User: How does a nanobody grip a surface where acidic, basic and greasy side chains sit close together, beside loops of exposed backbone? The target is a DUF1653 domain-containing protein from Bacillota.

Target sequence: MDRELPRQDEIWRHFKNKLYRIVAIAQHTETGEQLVVYQAMYGDGGTYARPLDMFMSEVDRDKYPEVEQEYRFVRVE

Starting nanobody: QLQLVESGGGLVQAGGSMRLSCAASRNVRFVELGWHRQAPGKQRELVAKIMLGVIEYADSVKGRFTISRDNTKNTVYLQMNSLKVEDTAVYYCAAKDYRADQSYWGQGTQVTVSS

Computed backbone of the complex, before any changes:
């Protein structure tokens, strides 16, 4: 595991230059899957959940060859 | 709980420049700051906003206006260049605290662009 896991109230930046506040890491009660719960720091401030592995994954370079950010989300605060 | 005080408005000739300032009463590190404006008979619209280096502008002001922030002074600025008569409006400083789901507004400052 190369990076520290997201923690409550950290601010993370998506590679499309959108900011999110970490709400929690939750466990899905039926599947056992860990989910990152986060709030958009833009628009209506919606709350979303994404599998931890997907949240921590790298940018798809075939689809987004111009993006300089290595990971889909990086911690900025 | 968060107070916003605008300054710097006034009368300016078309093609001119003006800088607006907004001082916040406390640290605004995790708060989105921005500027909105309302022209007579129109709805209030976003002009520019900034949070942690992420900036957004309304299409009508891109290339002419620049938002910036001085965290040591808890102040946000709007540099307005190449002003047009249609930029005439009351400009409001705004803050959005997404964690608390709270919005805060300044009292507004008039900007008038004469031809």
């Amino acid at each position: 595991m190369d990076r520290e896991l997201p923690r409550q109230d950290e601010i993370w930046r998506h590679f499309k230059n959108k900011l999110y506040r970490i709400v929690a890491i939750a466990q899905h009660t039926e599947t056992g899957e860990q989910l990152v719960v986060y709030q958009a720091m833009y628009g209506d401030g919606g709350t979303y959940a994404r599998p931890l592995d997907m949240f921590m994954s790298e940018v798809d370079r075939d689809k987004y060859p111009e993006v300089e950010q290595e990971y889909r989300f990086v911690r900025v605060e | 709980q968060l107070q916003l005080v605008e300054s710097g408005g006034g009368l300016v000739q078309a093609g001119g420049s003006m800088r607006l300032s907004c001082a916040a009463s406390r640290n605004v590190r995790f708060v989105e700051l921005g500027w909105h404006r309302q022209a007579p008979g129109k709805q209030r619209e976003l002009v520019a906003k900034i949070m942690l280096g992420v900036i957004e502008y309304a299409d009508s002001v891109k290339g002419r206006f620049t938002i910036s922030r001085d965290n040591t002074k808890n102040t946000v600025y709007l540099q307005m260049n190449s002003l047009k008569v249609e930029d005439t409006a009351v400009y409001y400083c705004a803050a959005k605290d997404y964690r608390a789901d709270q919005s805060y507004w300044g009292q507004g400052t008039q900007v008038t662009v004469s031809s």

Expert: It has to cover the greasy parts while giving partners to any polar groups it takes away from water. Every structure and binding effect here is computed, not measured. Each design is compared with the reference, the best design so far, and swaps carry forward only when their design becomes the reference. Swaps are always in the binder, and numbering is sequential along each chain, not by an antibody scheme.

User: What does F30R do in CDR1?

Expert: Predicted binding is greatly improved. The binder's Phe30 rests against the target's Ile11 and Glu77. Arg30 keeps both contacts and adds a salt bridge to the target's Asp9 and a hydrogen bond to its backbone. Arginine probably suits this spot because its stem can cover a nonpolar residue while its tip pairs with an acid. This design becomes the reference.

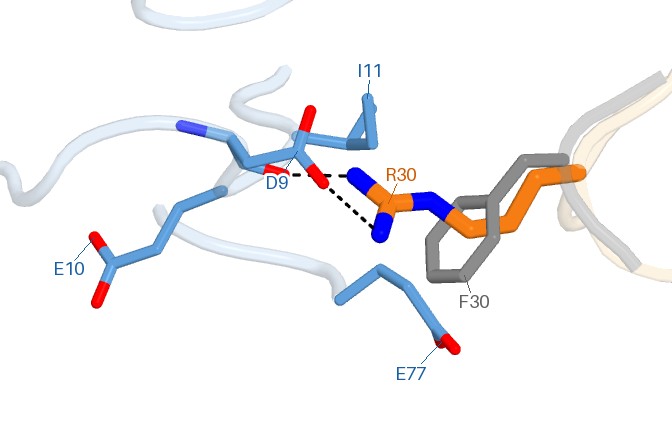
F30R, with the old side chain in gray, the new one in orange, and target residues Asp9, Glu10, Ile11 and Glu77 in blue. The close-ups each come from a single predicted structure, whose polar contacts are dashed; only those that persist from model to model count as bonds in the text.

User: And R99K+D101R, in CDR3?

Expert: The pair is predicted to be helpful. Lys99, like the arginine before it, pairs with the target's Asp9 while lying near the like-charged Arg21. Asp101 has no steady partner, whereas Arg101 hydrogen-bonds to the target's Thr47 and Gly45 backbone. The binder's Lys96 also gains a hydrogen bond to the target's Gly43 backbone. These bonds may explain the gain, but neither swap is isolated. Both join the reference.

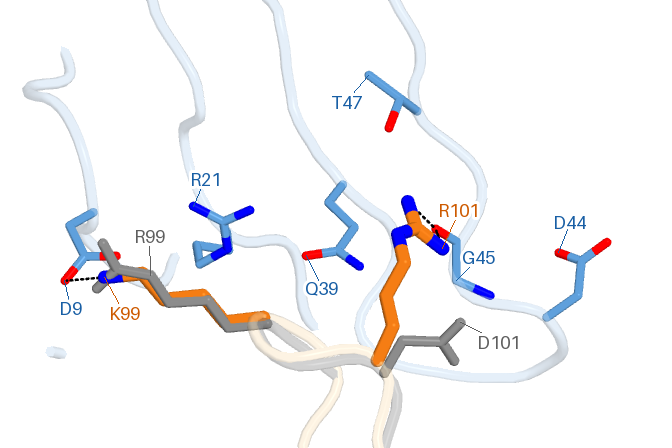
R99K+D101R beside the target's Asp9, Arg21, Gly45 and Thr47.

User: How does L52W+K96N fare?

Expert: It is far inferior by the score. In CDR2, Trp52 touches the same target residues as Leu52: Ile11, Leu19 and Glu77. Asn96 loses the bond to the target's Gly43. An awkwardly bulky ring or the lost positive charge could be responsible, and the contacts cannot settle which.

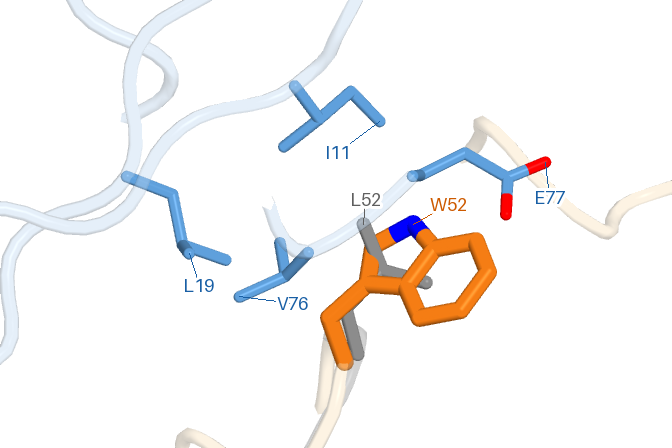
L52W among the target's Ile11, Leu19, Val76 and Glu77.

User: What about R29K+V54I?

Expert: Predicted binding is essentially unchanged, so the reference stays. In CDR1, Lys29 keeps the salt bridge to the target's Glu77, though not arginine's packing against it. In CDR2, Ile54 lies against the target's Asn17 and Leu19 just as valine does. Both positions seem to accept a close chemical relative.

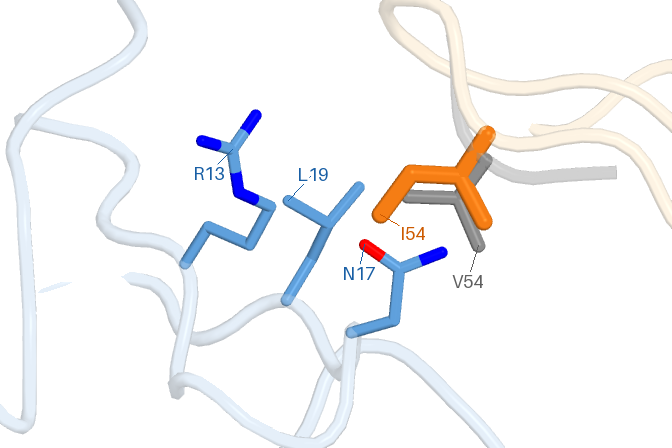
V54I near the target's Arg13, Asn17 and Leu19.

User: What happens with R30F+Y98Q?

Expert: This design is computed to be strongly unfavorable. It has no reliable placement on the target, so only the old contacts offer clues. In the reference, Arg30 pairs with both Asp9 and Glu77 of the target. Tyr98, in CDR3, covers the target's Met41, Tyr42 and Gly45, and its backbone hydrogen-bonds to Gln39. Undoing F30R probably costs something, leaving the share of Y98Q unknown.

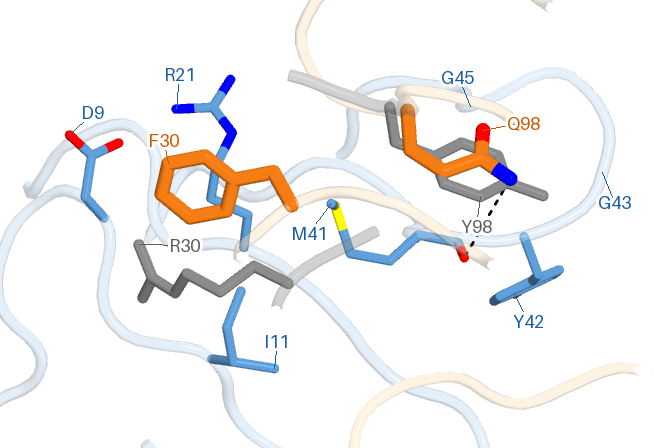
R30F+Y98Q with the target's Asp9, Ile11, Met41 and Tyr42.

User: And M51Y+K99Y?

Expert: Predicted binding is sharply reduced, and the bound arrangement is uncertain. In the reference, Met51 of CDR2 nestles against the target's Leu19 and Met41, and Lys99 pairs with the target's Asp9. Tyrosine may be too bulky for the first role and lacks the charge for the second, so either swap could be to blame.

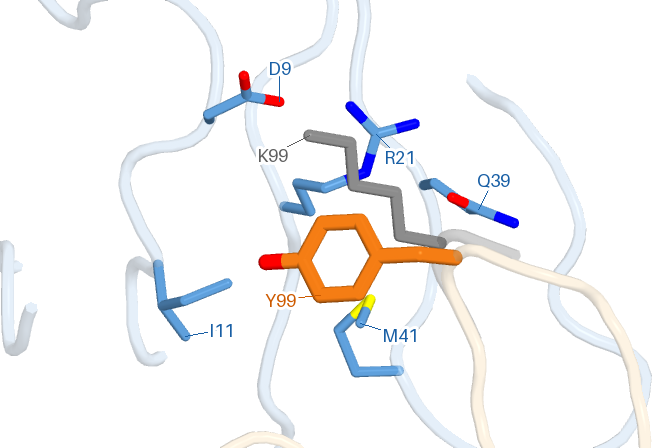
K99Y beside the target's Asp9, Ile11, Arg21, Gln39 and Met41.

User: What comes of V54S+R101N?

Expert: The pair is predicted to be very harmful. Ser54 only grazes the target's Asn17 and Leu19, which valine covers. Asn101 gives up arginine's hydrogen bonds to the target's Gly45 and Thr47, and the binder's Lys96 loses its bond too. Packing and polar contacts fall away together, and both may contribute.

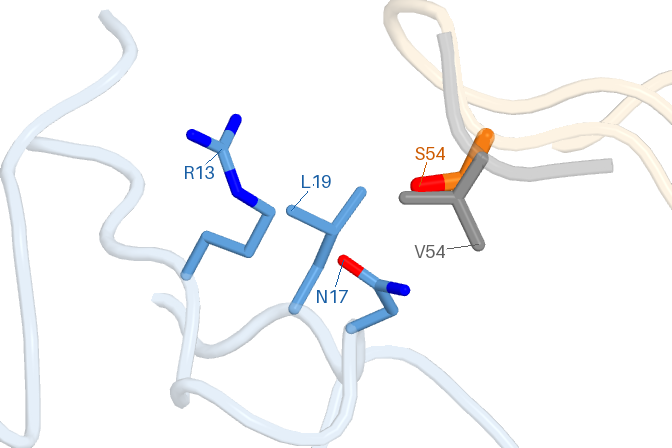
V54S near the target's Arg13, Asn17 and Leu19.

User: How does R30L+V54L compare?

Expert: It is inferior by the score. Leu30 touches the target's Glu77 but loses arginine's salt bridges, backbone hydrogen bond and contact with Ile11. Leu54 stays on the target's Leu19 but leaves Asn17. The missing charge at position 30 is a plausible cause, though it is not isolated.

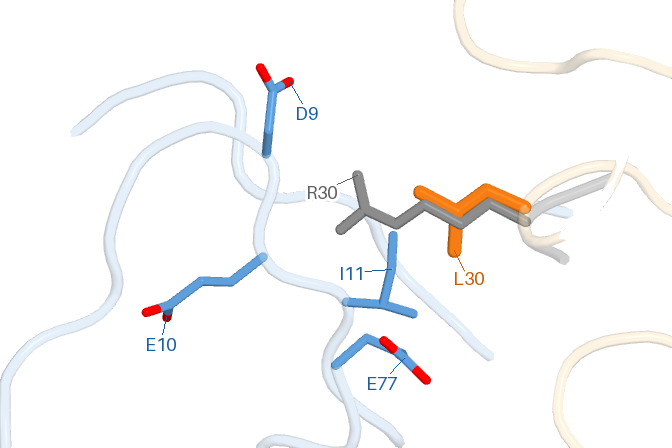
R30L beside the target's Asp9, Glu10, Ile11 and Glu77.

User: And R30L+S103D?

Expert: Predicted binding is reduced here too. Leu30 again keeps only a contact with the target's Glu77, and binder position 103 has no steady partner as serine or aspartate. Both R30L designs fall behind, which points toward the shared swap, although the added acid could matter from a distance.

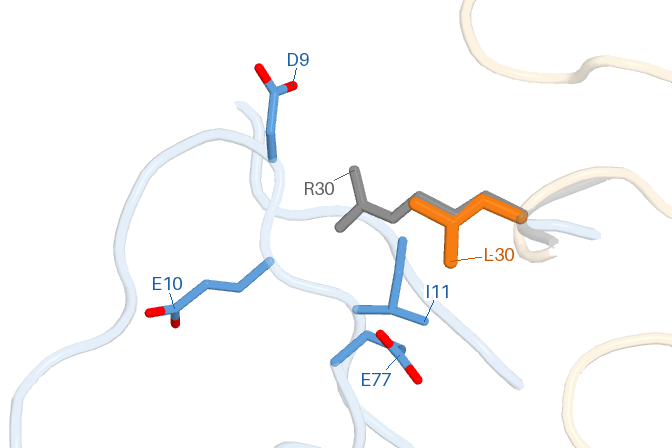
R30L with the target's Asp9, Glu10, Ile11 and Glu77.

User: What does M51H do alone?

Expert: It is computed to be highly unfavorable. His51 still touches the target's Leu19 and Met41, so the local contacts do not explain the drop. A rigid, polar ring may match those greasy side chains less well than flexible methionine does.

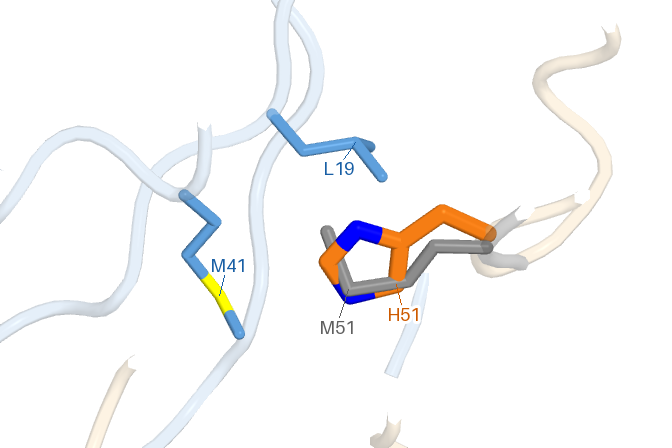
M51H beside the target's Leu19 and Met41.

User: What about R29A+K96F?

Expert: By the score, this design is much inferior. Ala29 hardly reaches the target's Glu77 and cannot form arginine's salt bridge, while Phe96 loses the bond to the target's Gly43. Each swap removes a positive charge from a binder facing several acids, which may be the cost, but their shares cannot be separated.

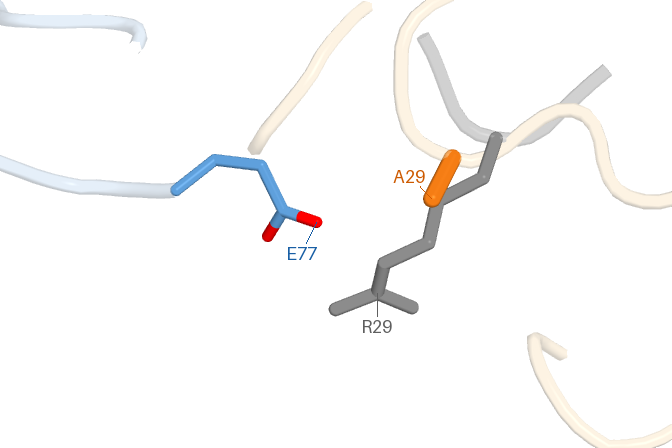
R29A near the target's Glu77.

User: How does R30K+L52I turn out?

Expert: It is predicted to be harmful. Lys30 still meets the target's Asp9 backbone and Ile11, but the salt bridges are gone. Ile52 keeps the target's Ile11 and Glu77 while trading Leu19 for Val76. Charge and greasiness are preserved, so shape probably matters, whether arginine's broad tip, leucine's branching or both.

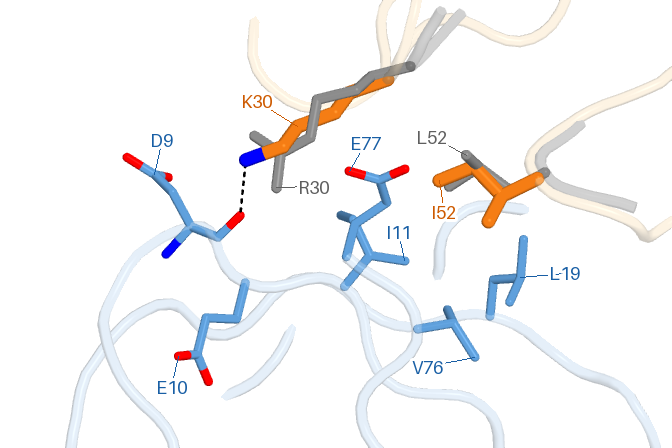
R30K+L52I among the target's Asp9, Ile11, Leu19, Val76 and Glu77.

User: And L52T by itself?

Expert: Predicted binding is greatly reduced, with no dependable model of the complex. Leu52 spans the target's Ile11, Leu19 and Glu77. Threonine is shorter and carries a hydroxyl, so it presumably covers this largely nonpolar patch poorly.

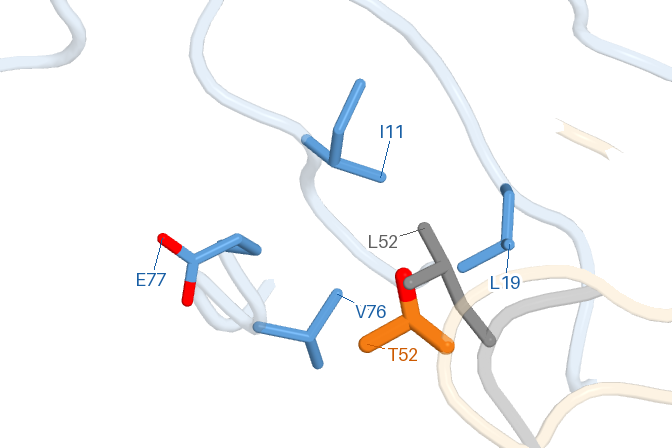
L52T among the target's Ile11, Leu19, Val76 and Glu77.

User: What is the result for L52E+V54Q?

Expert: The design is computed to be very unfavorable, and its position on the target is unresolved. The binder's Leu52 and Val54 both lean on the target's Leu19. Polar replacements would be costly to bury there, and Glu52 might also repel the target's Glu77.

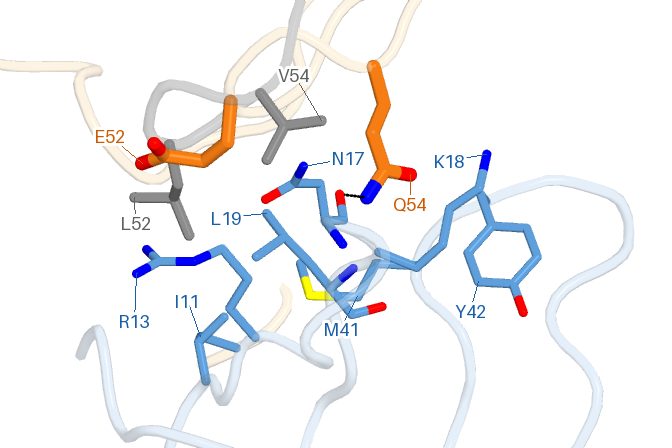
L52E+V54Q with the target's Ile11, Asn17, Leu19 and Met41.

User: How about M51R?

Expert: This swap is predicted to be severely harmful. No trustworthy bound structure emerges, but methionine's partners on the target, Leu19 and Met41, offer nothing to balance a charge. As with histidine, polarity seems ill suited to this spot.

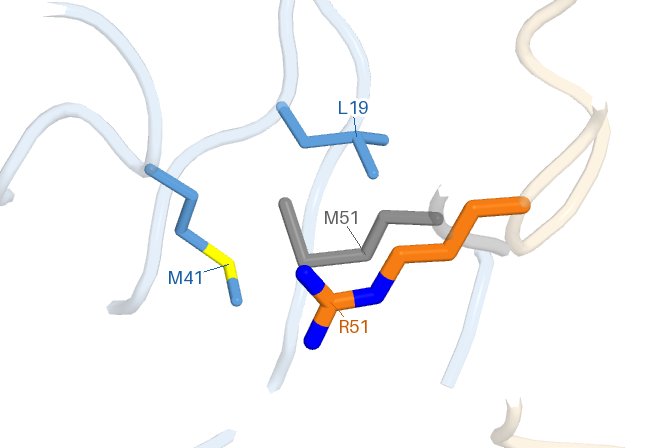
M51R beside the target's Leu19 and Met41.

User: What does K96R do?

Expert: It is predicted to be harmless, with no clear gain, so the reference stays. Arg96 lacks lysine's hydrogen bond to the target's Gly43 and finds no steady replacement. That bond therefore looks dispensable. The earlier designs with Asn96 or Phe96 more likely suffer from their other swap or from the lost charge.

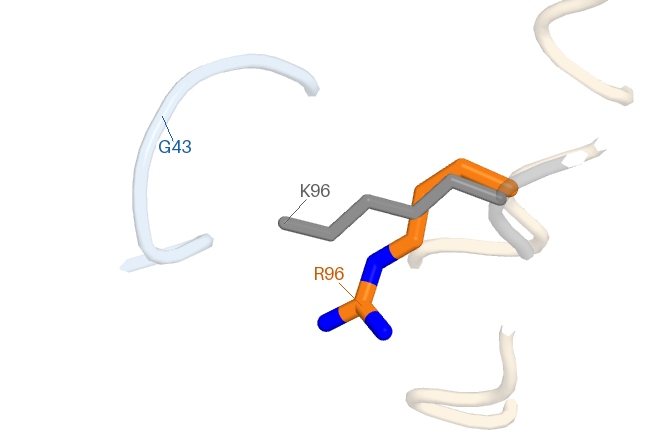
K96R near the target's Gly43.

User: And M51L+K96R?

Expert: This design is superior by the score and becomes the reference. Leu51 meets the target's Leu19 and Met41 as methionine does, and Arg96 merely brushes the target's Asp44. Since K96R alone is neutral, M51L probably supplies the gain. Its unchanged partners do not show why, but leucine may fit more snugly or give up less freedom on binding.

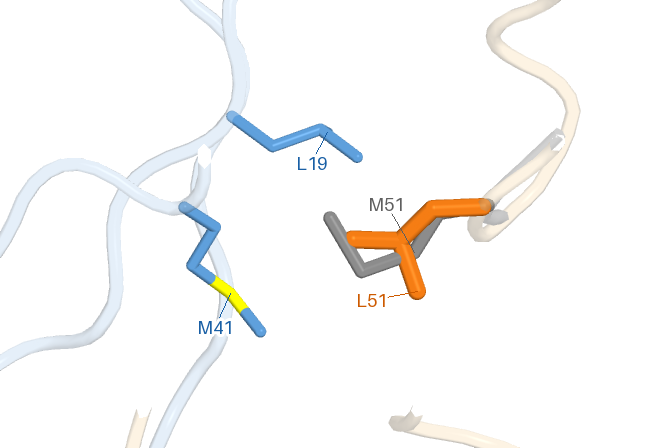
M51L beside the target's Leu19 and Met41.

User: What happens with Y98S?

Expert: Predicted binding is steeply reduced. Ser98 retains contact with the target's Met41 but loses Tyr42, Gly45 and the backbone hydrogen bond to Gln39. The tyrosine ring probably both covers this target loop and holds the binder's backbone in place. The reference keeps Tyr98.

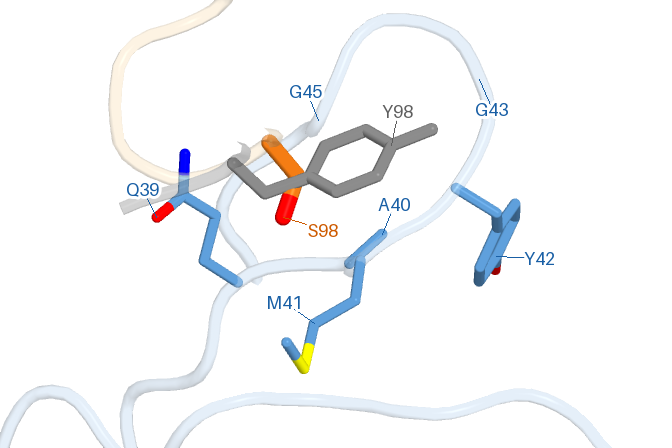
Y98S with the target's Gln39, Met41, Tyr42 and Gly45.

User: Which design ranks highest overall?

Expert: The one carrying F30R+M51L+K96R+R99K+D101R. It is far superior to the start by the score, and its interface is modelled with confidence.

Its sequence: QLQLVESGGGLVQAGGSMRLSCAASRNVRRVELGWHRQAPGKQRELVAKILLGVIEYADSVKGRFTISRDNTKNTVYLQMNSLKVEDTAVYYCAARDYKARQSYWGQGTQVTVSS

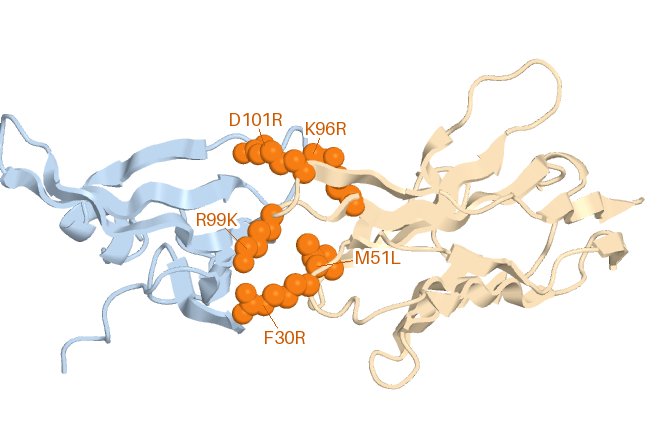
The whole final complex, with the target in pale blue, the binder in pale orange, and side chains that differ from the start as orange spheres.

User: So what does this target want from a binder?

Expert: The predictions favor aliphatic side chains over the target's Ile11, Leu19 and Met41, supplied by the binder's Leu51, Leu52 and valine or isoleucine at 54. They also favor the binder's Tyr98 across the target loop around Tyr42.

Toward the target's Asp9 and Glu77, they favor positive charge, most clearly the binder's Arg30, with arginine or lysine at 29 and 99. The binder's Arg101 adds hydrogen bonds to the target's Gly45 and Thr47. The evidence for 29, 54, 99 and 101 comes only from paired swaps, so it is less certain. Position 96 accepts lysine or arginine.

The predictions argue against polar or charged residues on the greasy patch, shrinking Tyr98 to serine and stripping the positive charges from CDR1. More tentatively, they also disfavor large aromatic rings at binder positions 51 and 52.